# Mutating a minibinder against a Eubacteriales aspartyl protease

The target is an aspartyl protease from Eubacteriales.

Target sequence: MMVNLTFKHGLLYAEVELENNGKKVLISDVIVDTGAAHSIFLADYLNDLEIDIEENEELVVTYGYGGYANSSLRKRIEKISIGNIQLRDFKIDFGEIDPDERINGLLGLDFLKGAKVLIDLDELKIDMK

Starting binder sequence: SLEARRHRTFEKLKAQVEEDLDVILANAEGPAAPLIDPDSPAVRQEVIDSLIGFLERLIAKRIPFDREQERERRGGRGRRR

A model of the two together, with the target as the first chain:
Amino acid sequence: MMVNLTFKHGLLYAEVELENNGKKVLISDVIVDTGAAHSIFLADYLNDLEIDIEENEELVVTYGYGGYANSSLRKRIEKISIGNIQLRDFKIDFGEIDPDERINGLLGLDFLKGAKVLIDLDELKIDMK
Amino acid sequence: SLEARRHRTFEKLKAQVEEDLDVILANAEGPAAPLIDPDSPAVRQEVIDSLIGFLERLIAKRIPFDREQERERRGGRGRRR
């Protein structure tokens, strides 16, 4: 099934749903980013999913092109999806994204490859292979 | 108490940052990660500070986060990290 993308400000955006602990959150303004190895969403969404910060966490540091360290928590969630395309029992990052960018997350290669998607840049659609 | 548990969690996570620093740096991601010297004392301190600062902001969000007070004013102008 095809999923529509939005092209704006030179980037591709999608709406992403996260599900955990019987809670769902629909996240708009997520960049579809083939340059990101791992998907990351604002840490604020931990509260929506009722995910507690534990005494032992998987801590991740990412260095973007600016060379500054960005920190996140990598946590397993029950489901991540765009439309009908989904992965279950999936690790994603919860971190901080530059507030000036007004971006709520990046959907990275971990999801795009894992879900075996095809991205049609002319029609602005994602489909399963 | 709840506050005492959150404080204990935060202290354990800070200790984890230092205990796991070698692994964290070895697994660092992103396009500039190959350019970073993981043995540099300055790099190591910068990563510690970044992780601890991030954890502090997460704990602070949880402490003041109350559904009745969720409508607090959003942060001001953009901040530099």
């Amino acid at each position: 099934m095809m999923v529509n993308l939005t092209f704006k400000h030179g980037l591709l955006y999608a709406e992403v749903e996260l599900e955990n602990n019987g809670k769902k959150v629909l996240i708009s303004d997520v960049i579809v980013d083939t340059g990101a190895a791992h998907s990351i969403f604002l840490a604020d969404y931990l509260n929506d999913l009722e995910i507690d910060i534990e005494e032992n966490e998987e801590l991740v540091v990412t260095y973007g092109y600016g060379g500054y360290a960005n920190s996140s928590l990598r946590k397993r969630i029950e489901k991540i999806s765009i439309g009908n395309i989904q992965l279950r029992d999936f690790k994603i990052d919860f971190g901080e994204i530059d507030p000036d960018e007004r971006i709520n997350g990046l959907l990275g290669l971990d999801f795009l490859k894992g879900a075996k998607v095809l991205i049609d840049l002319d029609e602005l659609k994602i489909d399963m292979k | 108490s709840l506050e005492a548990r959150r404080h204990r969690t935060f202290e354990k996570l800070k200790a984890q940052v230092e205990e796991d620093l070698d692994v964290i740096l070895a697994n660092a991601e992103g396009p500039a990660a190959p350019l970073i010297d993981p043995d540099s004392p300055a790099v190591r301190q910068e990563v510690i500070d970044s992780l601890i600062g991030f954890l502090e902001r997460l704990i602070a969000k949880r402490i003041p986060f109350d559904r009745e007070q969720e409508r607090e004013r959003r942060g001001g102008r953009g901040r530099r990290r």

The structures and binding effects here are model predictions, and experiments might show otherwise.

## E to D at position 29

Changing E to D at binder position 29 is computed to be neutral, so the starting design remains the incumbent, the best so far. In the binder's loop, E29 hydrogen bonds to target H38, pairs backbone to backbone with target V61 and Y63, and forms a salt bridge with target R74. The shorter D29 keeps the hydrogen bonds and loses the bridge. It also escapes the like charge of target D93, which may offset that loss.

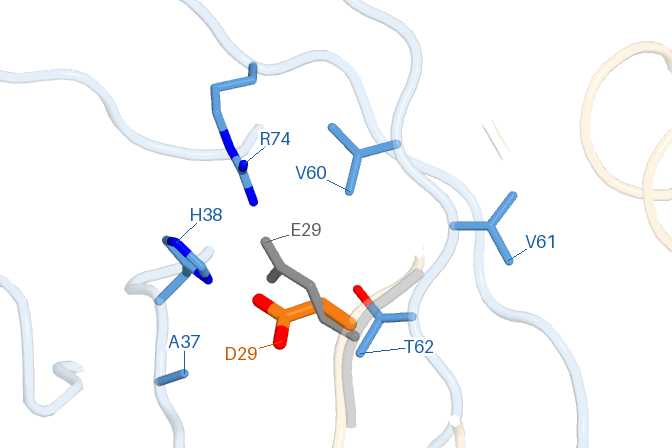
E to D at position 29 near target H38, V61 and R74, with the old side chain gray, the new one orange and target residues blue. The close-ups each come from a single predicted structure, whose polar contacts are dashed; a bond that most other predictions lack is treated as absent in the text.

## P to Y at position 31

The mutation of P to Y at position 31 is computed to be unfavorable. Proline in this loop rests against target G64 and Y65. Tyrosine leaves them, touching target G35 and making a backbone hydrogen bond with target Y63 instead. Proline's compact ring restricts the backbone and may hold a loop shape that the new contacts cannot make up for.

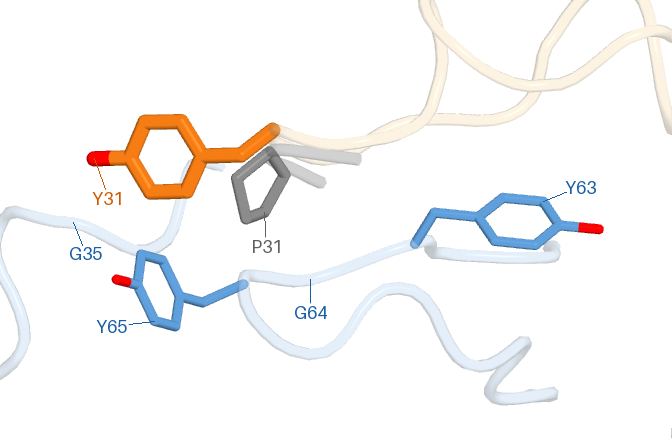
P to Y at position 31, with target G35, Y63, G64 and Y65.

## K to R at position 12

Replacing K with R at position 12, in the first helix, makes no computed difference. Both side chains lie against target E55, but only lysine forms a salt bridge with it. That exact pairing seems to matter little.

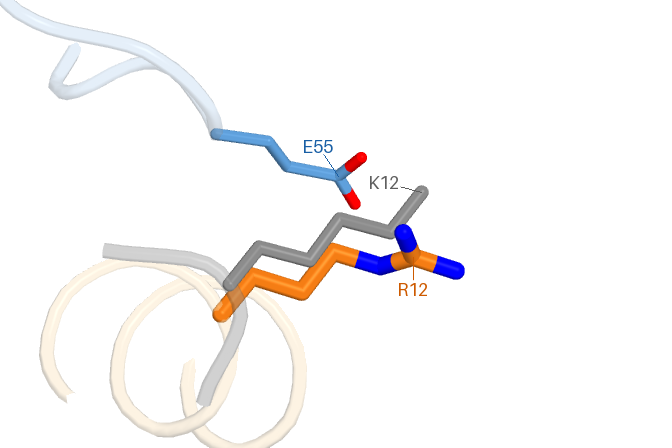
K to R at position 12, beside target E55.

## I to N at position 36

The mutant with I to N at position 36 is computed to be unfavorable. Both residues touch target Y63 from the loop, so the difference probably lies in their chemistry. Isoleucine offers the aromatic ring a nonpolar surface, whereas asparagine brings an amide that is costly to shield from water.

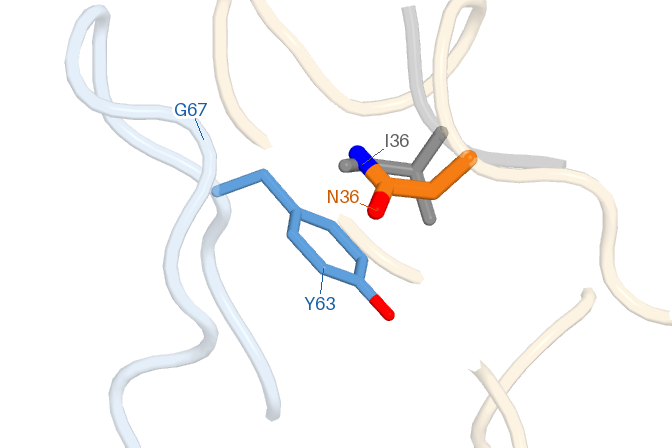
I to N at position 36, with target Y63 and G67.

## A to S at position 28 and A to E at position 33

Together, A to S at position 28 and A to E at position 33 are computed to be unfavorable. Both loop alanines touch target Y63. S28 keeps that contact, but E33 finds no lasting partner. Among other shifts, binder R8 loses its salt bridge with target E55, and binder I24 leaves target L59. Added polarity near the tyrosine ring may be the problem, though neither mutation is tested alone.

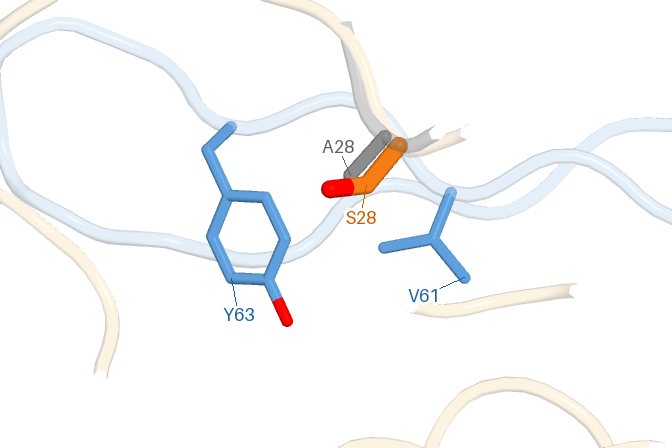
A to S at position 28, with target V61 and Y63.

## R to Q at position 6

Changing R to Q at position 6 is computed to be favorable, and this mutant becomes the incumbent. Neither residue, in the first helix, makes a lasting contact with the target. Elsewhere, binder Q16 now lies against target N56 and binder L55 against target L59, while binder K12 loses its salt bridge with target E55. The benefit appears indirect, perhaps from a change in how the helices settle.

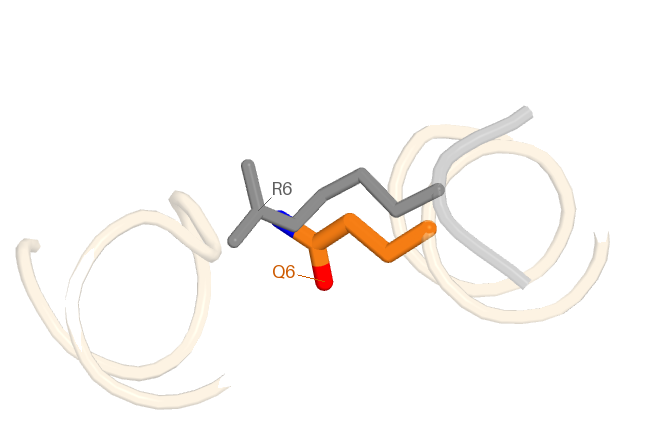
R to Q at position 6, with no target residue near enough to draw.

## F to W at position 65

On the new incumbent, F to W at position 65 is computed to be neutral and is not kept. Phenylalanine here, in the second helix, has no lasting target contact, and tryptophan only grazes target D52. The larger ring seems to find little extra surface to cover.

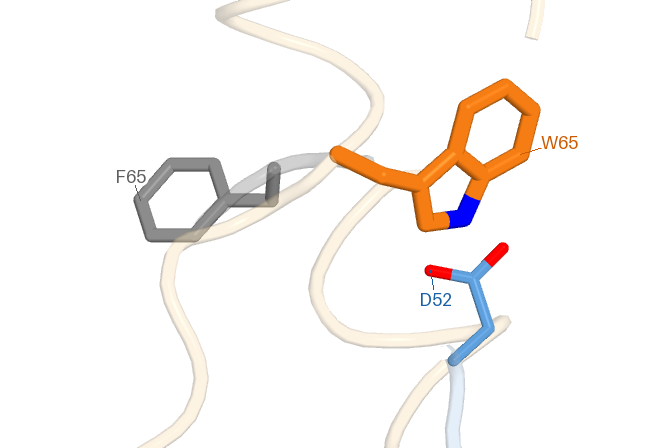
F to W at position 65 near target D52, with the old binder overlaid on the new pose.

## G to S at position 30 and A to V at position 32

Combining G to S at position 30 with A to V at position 32 proves unfavorable in the computation. S30 makes fuller contact with target Y63 than glycine does. V32, however, loses alanine's packing and backbone hydrogen bond with that tyrosine. A branched side chain may crowd the loop, or losing glycine may restrict its turn, and the paired mutations cannot separate these possibilities.

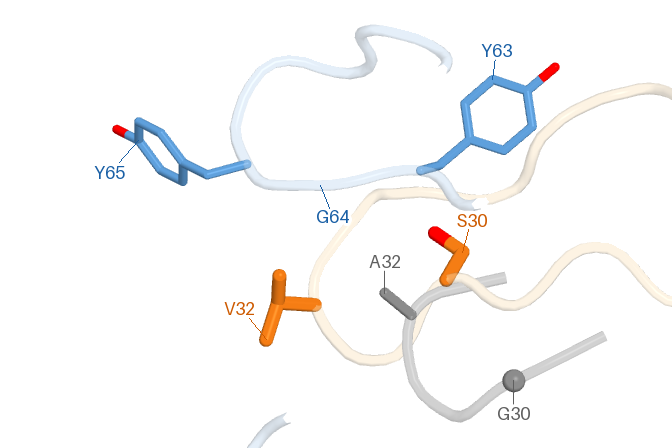
G to S at position 30 and A to V at position 32 near target Y63, G64 and Y65, with the old binder overlaid on the new pose.

## T to R at position 9

The T to R mutation at position 9 is computed to be unfavorable. Threonine, in the first helix, fits against target I53 and E55. Arginine gains a salt bridge with E55 but gives up I53. Binder R8 loses its own bridge to E55, and binder L13 parts from target E55 and N56. Despite new contacts along the second helix, the long side chain seems to trade one bridge for another while disturbing the packing around it.

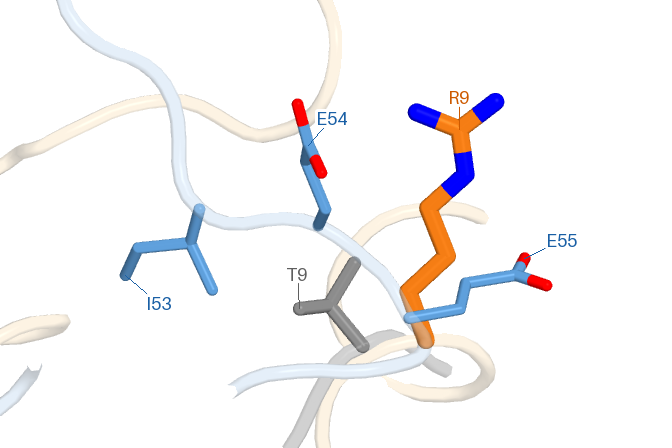
T to R at position 9, with target I53, E54 and E55.

## I to L at position 24 and R to V at position 57

The mutant carrying I to L at position 24 and R to V at position 57 is computed to be unfavorable. In the first helix, I24 spans target L59 and V61, while leucine reaches only L59. In the second, V57 touches target E96 but cannot reproduce arginine's salt bridge. Binder L13 and Q16 also lose target N56, although some contacts form elsewhere. Either mutation could be responsible.

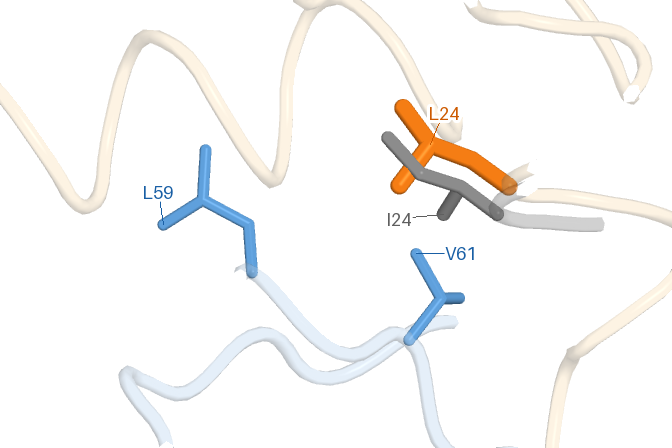
I to L at position 24, with target L59 and V61.

## E to Y at position 18 and P to A at position 64

Introducing E to Y at position 18 with P to A at position 64 is computed to be favorable. This mutant, which retains Q6, becomes the incumbent. Neither position holds a lasting target contact before or after, yet the second helix engages more fully: binder F54 gains target A43, binder I59 gains target I53, and binder K61 lies against target D44. Alanine suits a helix better than proline, which could explain this, but Y18 in the first helix may contribute as well.

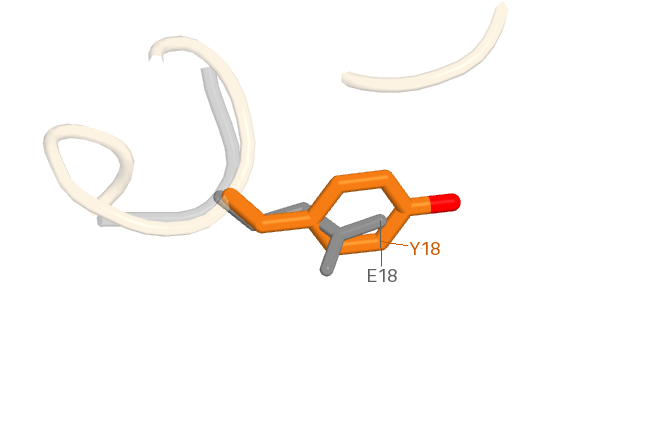
E to Y at position 18, with no target residue near enough to draw.

## I to V at position 36 and P to L at position 38

Against this incumbent, I to V at position 36 with P to L at position 38 is computed to be neutral and is set aside. Valine preserves the contact with target Y63, and binder L38 and A33 now touch it too. Gathering more nonpolar loop residues around this ring brings no evident gain.

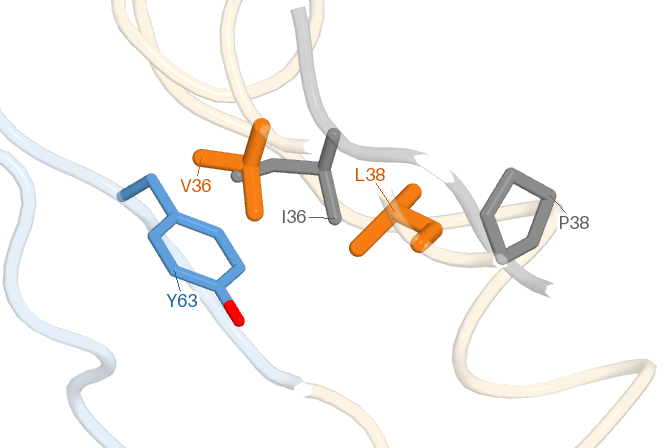
I to V at position 36 and P to L at position 38, around target Y63.

## R to T at position 62

No clear change is computed for R to T at position 62. Arginine reaches from the second helix to form a salt bridge with target D52, while threonine only brushes target N47 and I53. The bridge appears dispensable, perhaps because water competes well for both charges.

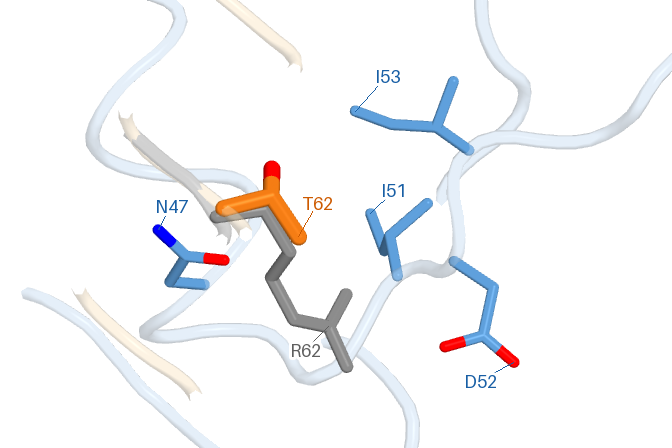
R to T at position 62, with target N47, I51, D52 and I53.

## S to A at position 50

Changing S to A at position 50 is computed to be neutral. Removing the hydroxyl ends a hydrogen bond with target S71. Along the same helix, binder L51 also loses S71, and binder V47 loses target V61. Alanine's preference for helices might compensate, but the contacts themselves do not explain the tolerance.

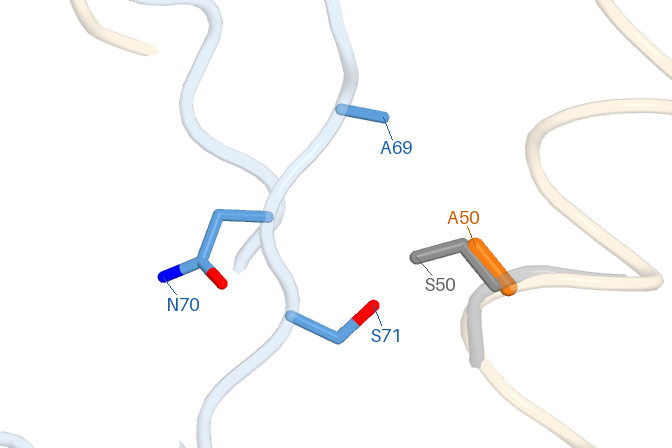
S to A at position 50, with target A69, N70 and S71.

## R to Q at position 57

The computed effect of R to Q at position 57 is negligible. Glutamine gives up the salt bridge with target E96 and makes no lasting contact in its place. Loss of this bridge is therefore unlikely to explain the earlier mutant with L24 and V57. The poorer fit of L24, or something particular to V57, is more plausible.

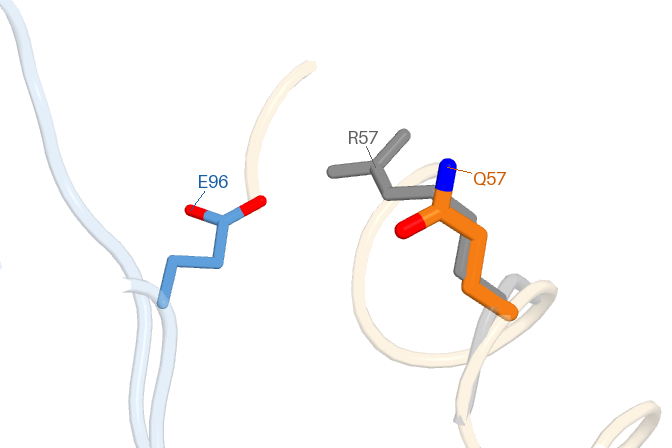
R to Q at position 57, beside target E96.

## I to V at position 36

On its own, I to V at position 36 is computed to be neutral. The smaller side chain still packs against target Y63. Since valine is tolerated and asparagine is not, nonpolar character seems to matter more here than exact size.

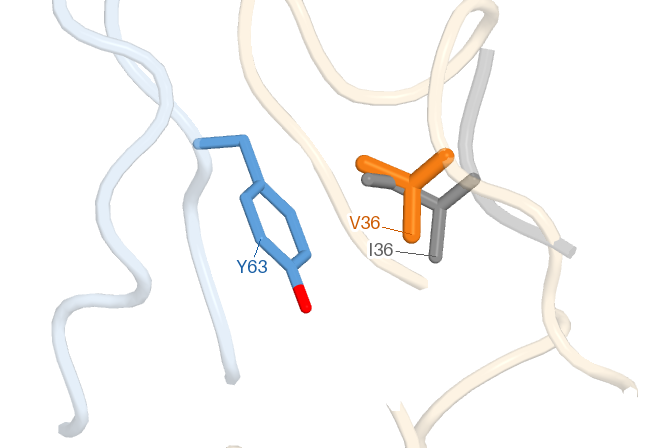
I to V at position 36, beside target Y63.

## K to R at position 61

Exchanging K for R at position 61, in the second helix, is computed to be neutral. Lysine lies against target D44 and forms a salt bridge with it. Arginine bridges to both D44 and target E96, but the packing on D44 is lost, as is that of binder F54 on target A43. The extra charge pairing yields no net benefit.

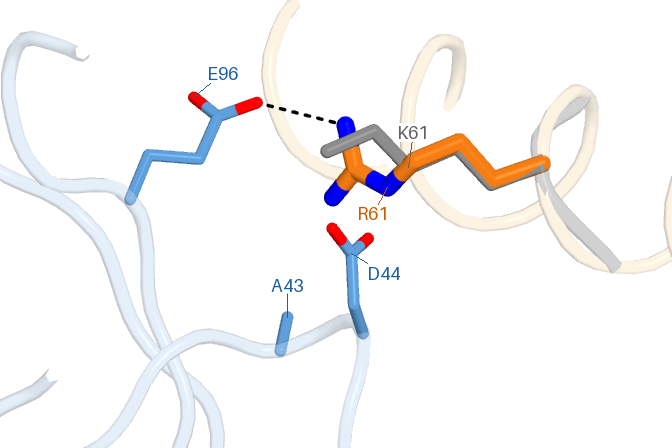
K to R at position 61, with target A43, D44 and E96.

## R to K at position 5

The mutant with R to K at position 5 is computed to be on a par with the incumbent. Arginine, early in the first helix, forms a salt bridge with target D52, which lysine barely reaches. As at position 62, a bridge to this aspartate seems optional.

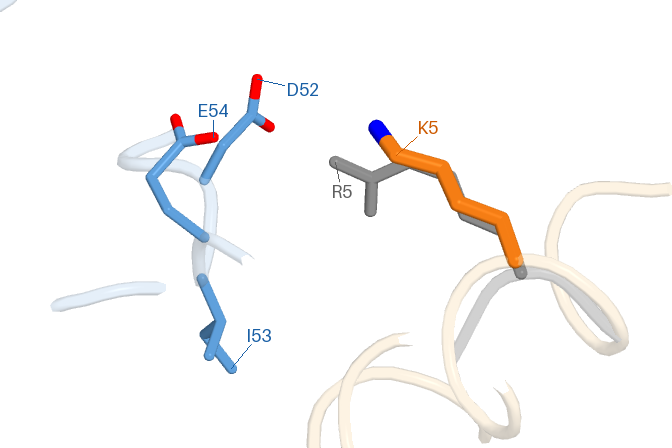
R to K at position 5, with target D52, I53 and E54.

## K to E at position 61

Reversing the charge with K to E at position 61 is also computed to be neutral. The salt bridge with target D44 gives way to a pair of nearby negative charges, which would ordinarily repel. With lysine, arginine and glutamate all performing alike, charge seems unimportant here, possibly because water screens it.

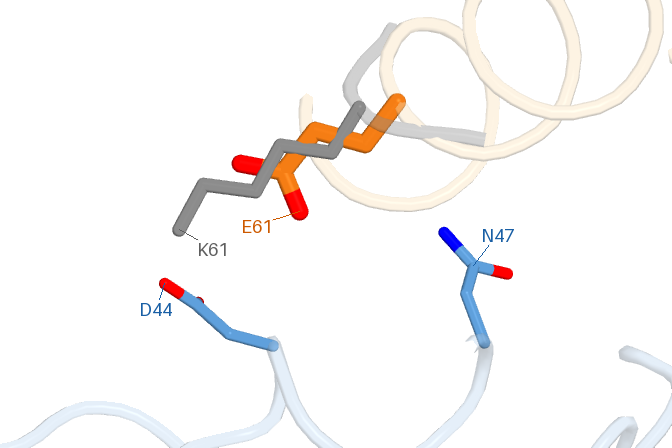
K to E at position 61, with target D44 and N47.

## The final design

The best design carries R to Q at position 6, E to Y at position 18 and P to A at position 64. It is computed to be far more favorable than the start, with a confidently predicted interface, although none of these positions makes a lasting target contact.

Final binder sequence: SLEARQHRTFEKLKAQVYEDLDVILANAEGPAAPLIDPDSPAVRQEVIDSLIGFLERLIAKRIAFDREQERERRGGRGRRR

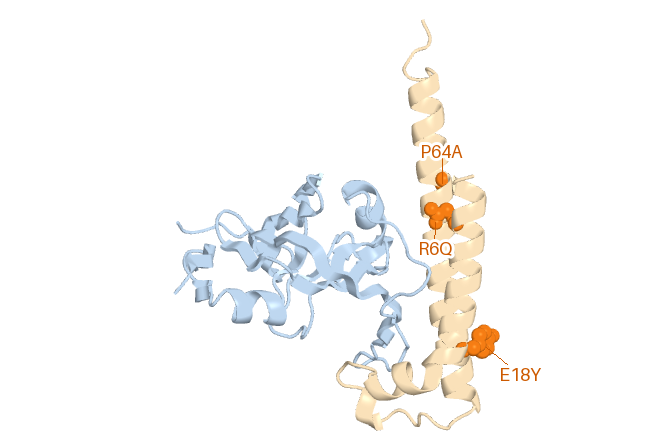
The final complex, with the target pale blue, the binder pale orange and side chains that differ from the start as orange spheres.

## What this target wants from a binder

The predictions favor a compact, largely nonpolar loop around target Y63, G64 and Y65. That means proline at binder position 31 and isoleucine or valine at 36, with either acidic residue at 29 keeping the hydrogen bonds to target H38, V61 and Y63. Binder A28, G30, A32 and A33 are safest left small, though they are tested only in pairs.

In the first helix, the favored arrangement keeps the small T9 against target I53 and E55, binder L13 and Q16 along target N56 and E57, and binder I24 across target L59 and V61. In the second, binder L51, F54, L55, L58 and I59 provide nonpolar packing against a surface that includes target I53, L59, V61 and L73, although they are never mutated.

The salt bridges made by binder positions 5, 12, 29, 57, 61 and 62 each appear dispensable, and adding one offers no predicted gain where it displaces packing. The predictions disfavor a bulky ring at 31, a polar amide at 36 and a long charged side chain at 9. They favor preserving the close packing and exploring helical positions outside the interface, where the gains here arise.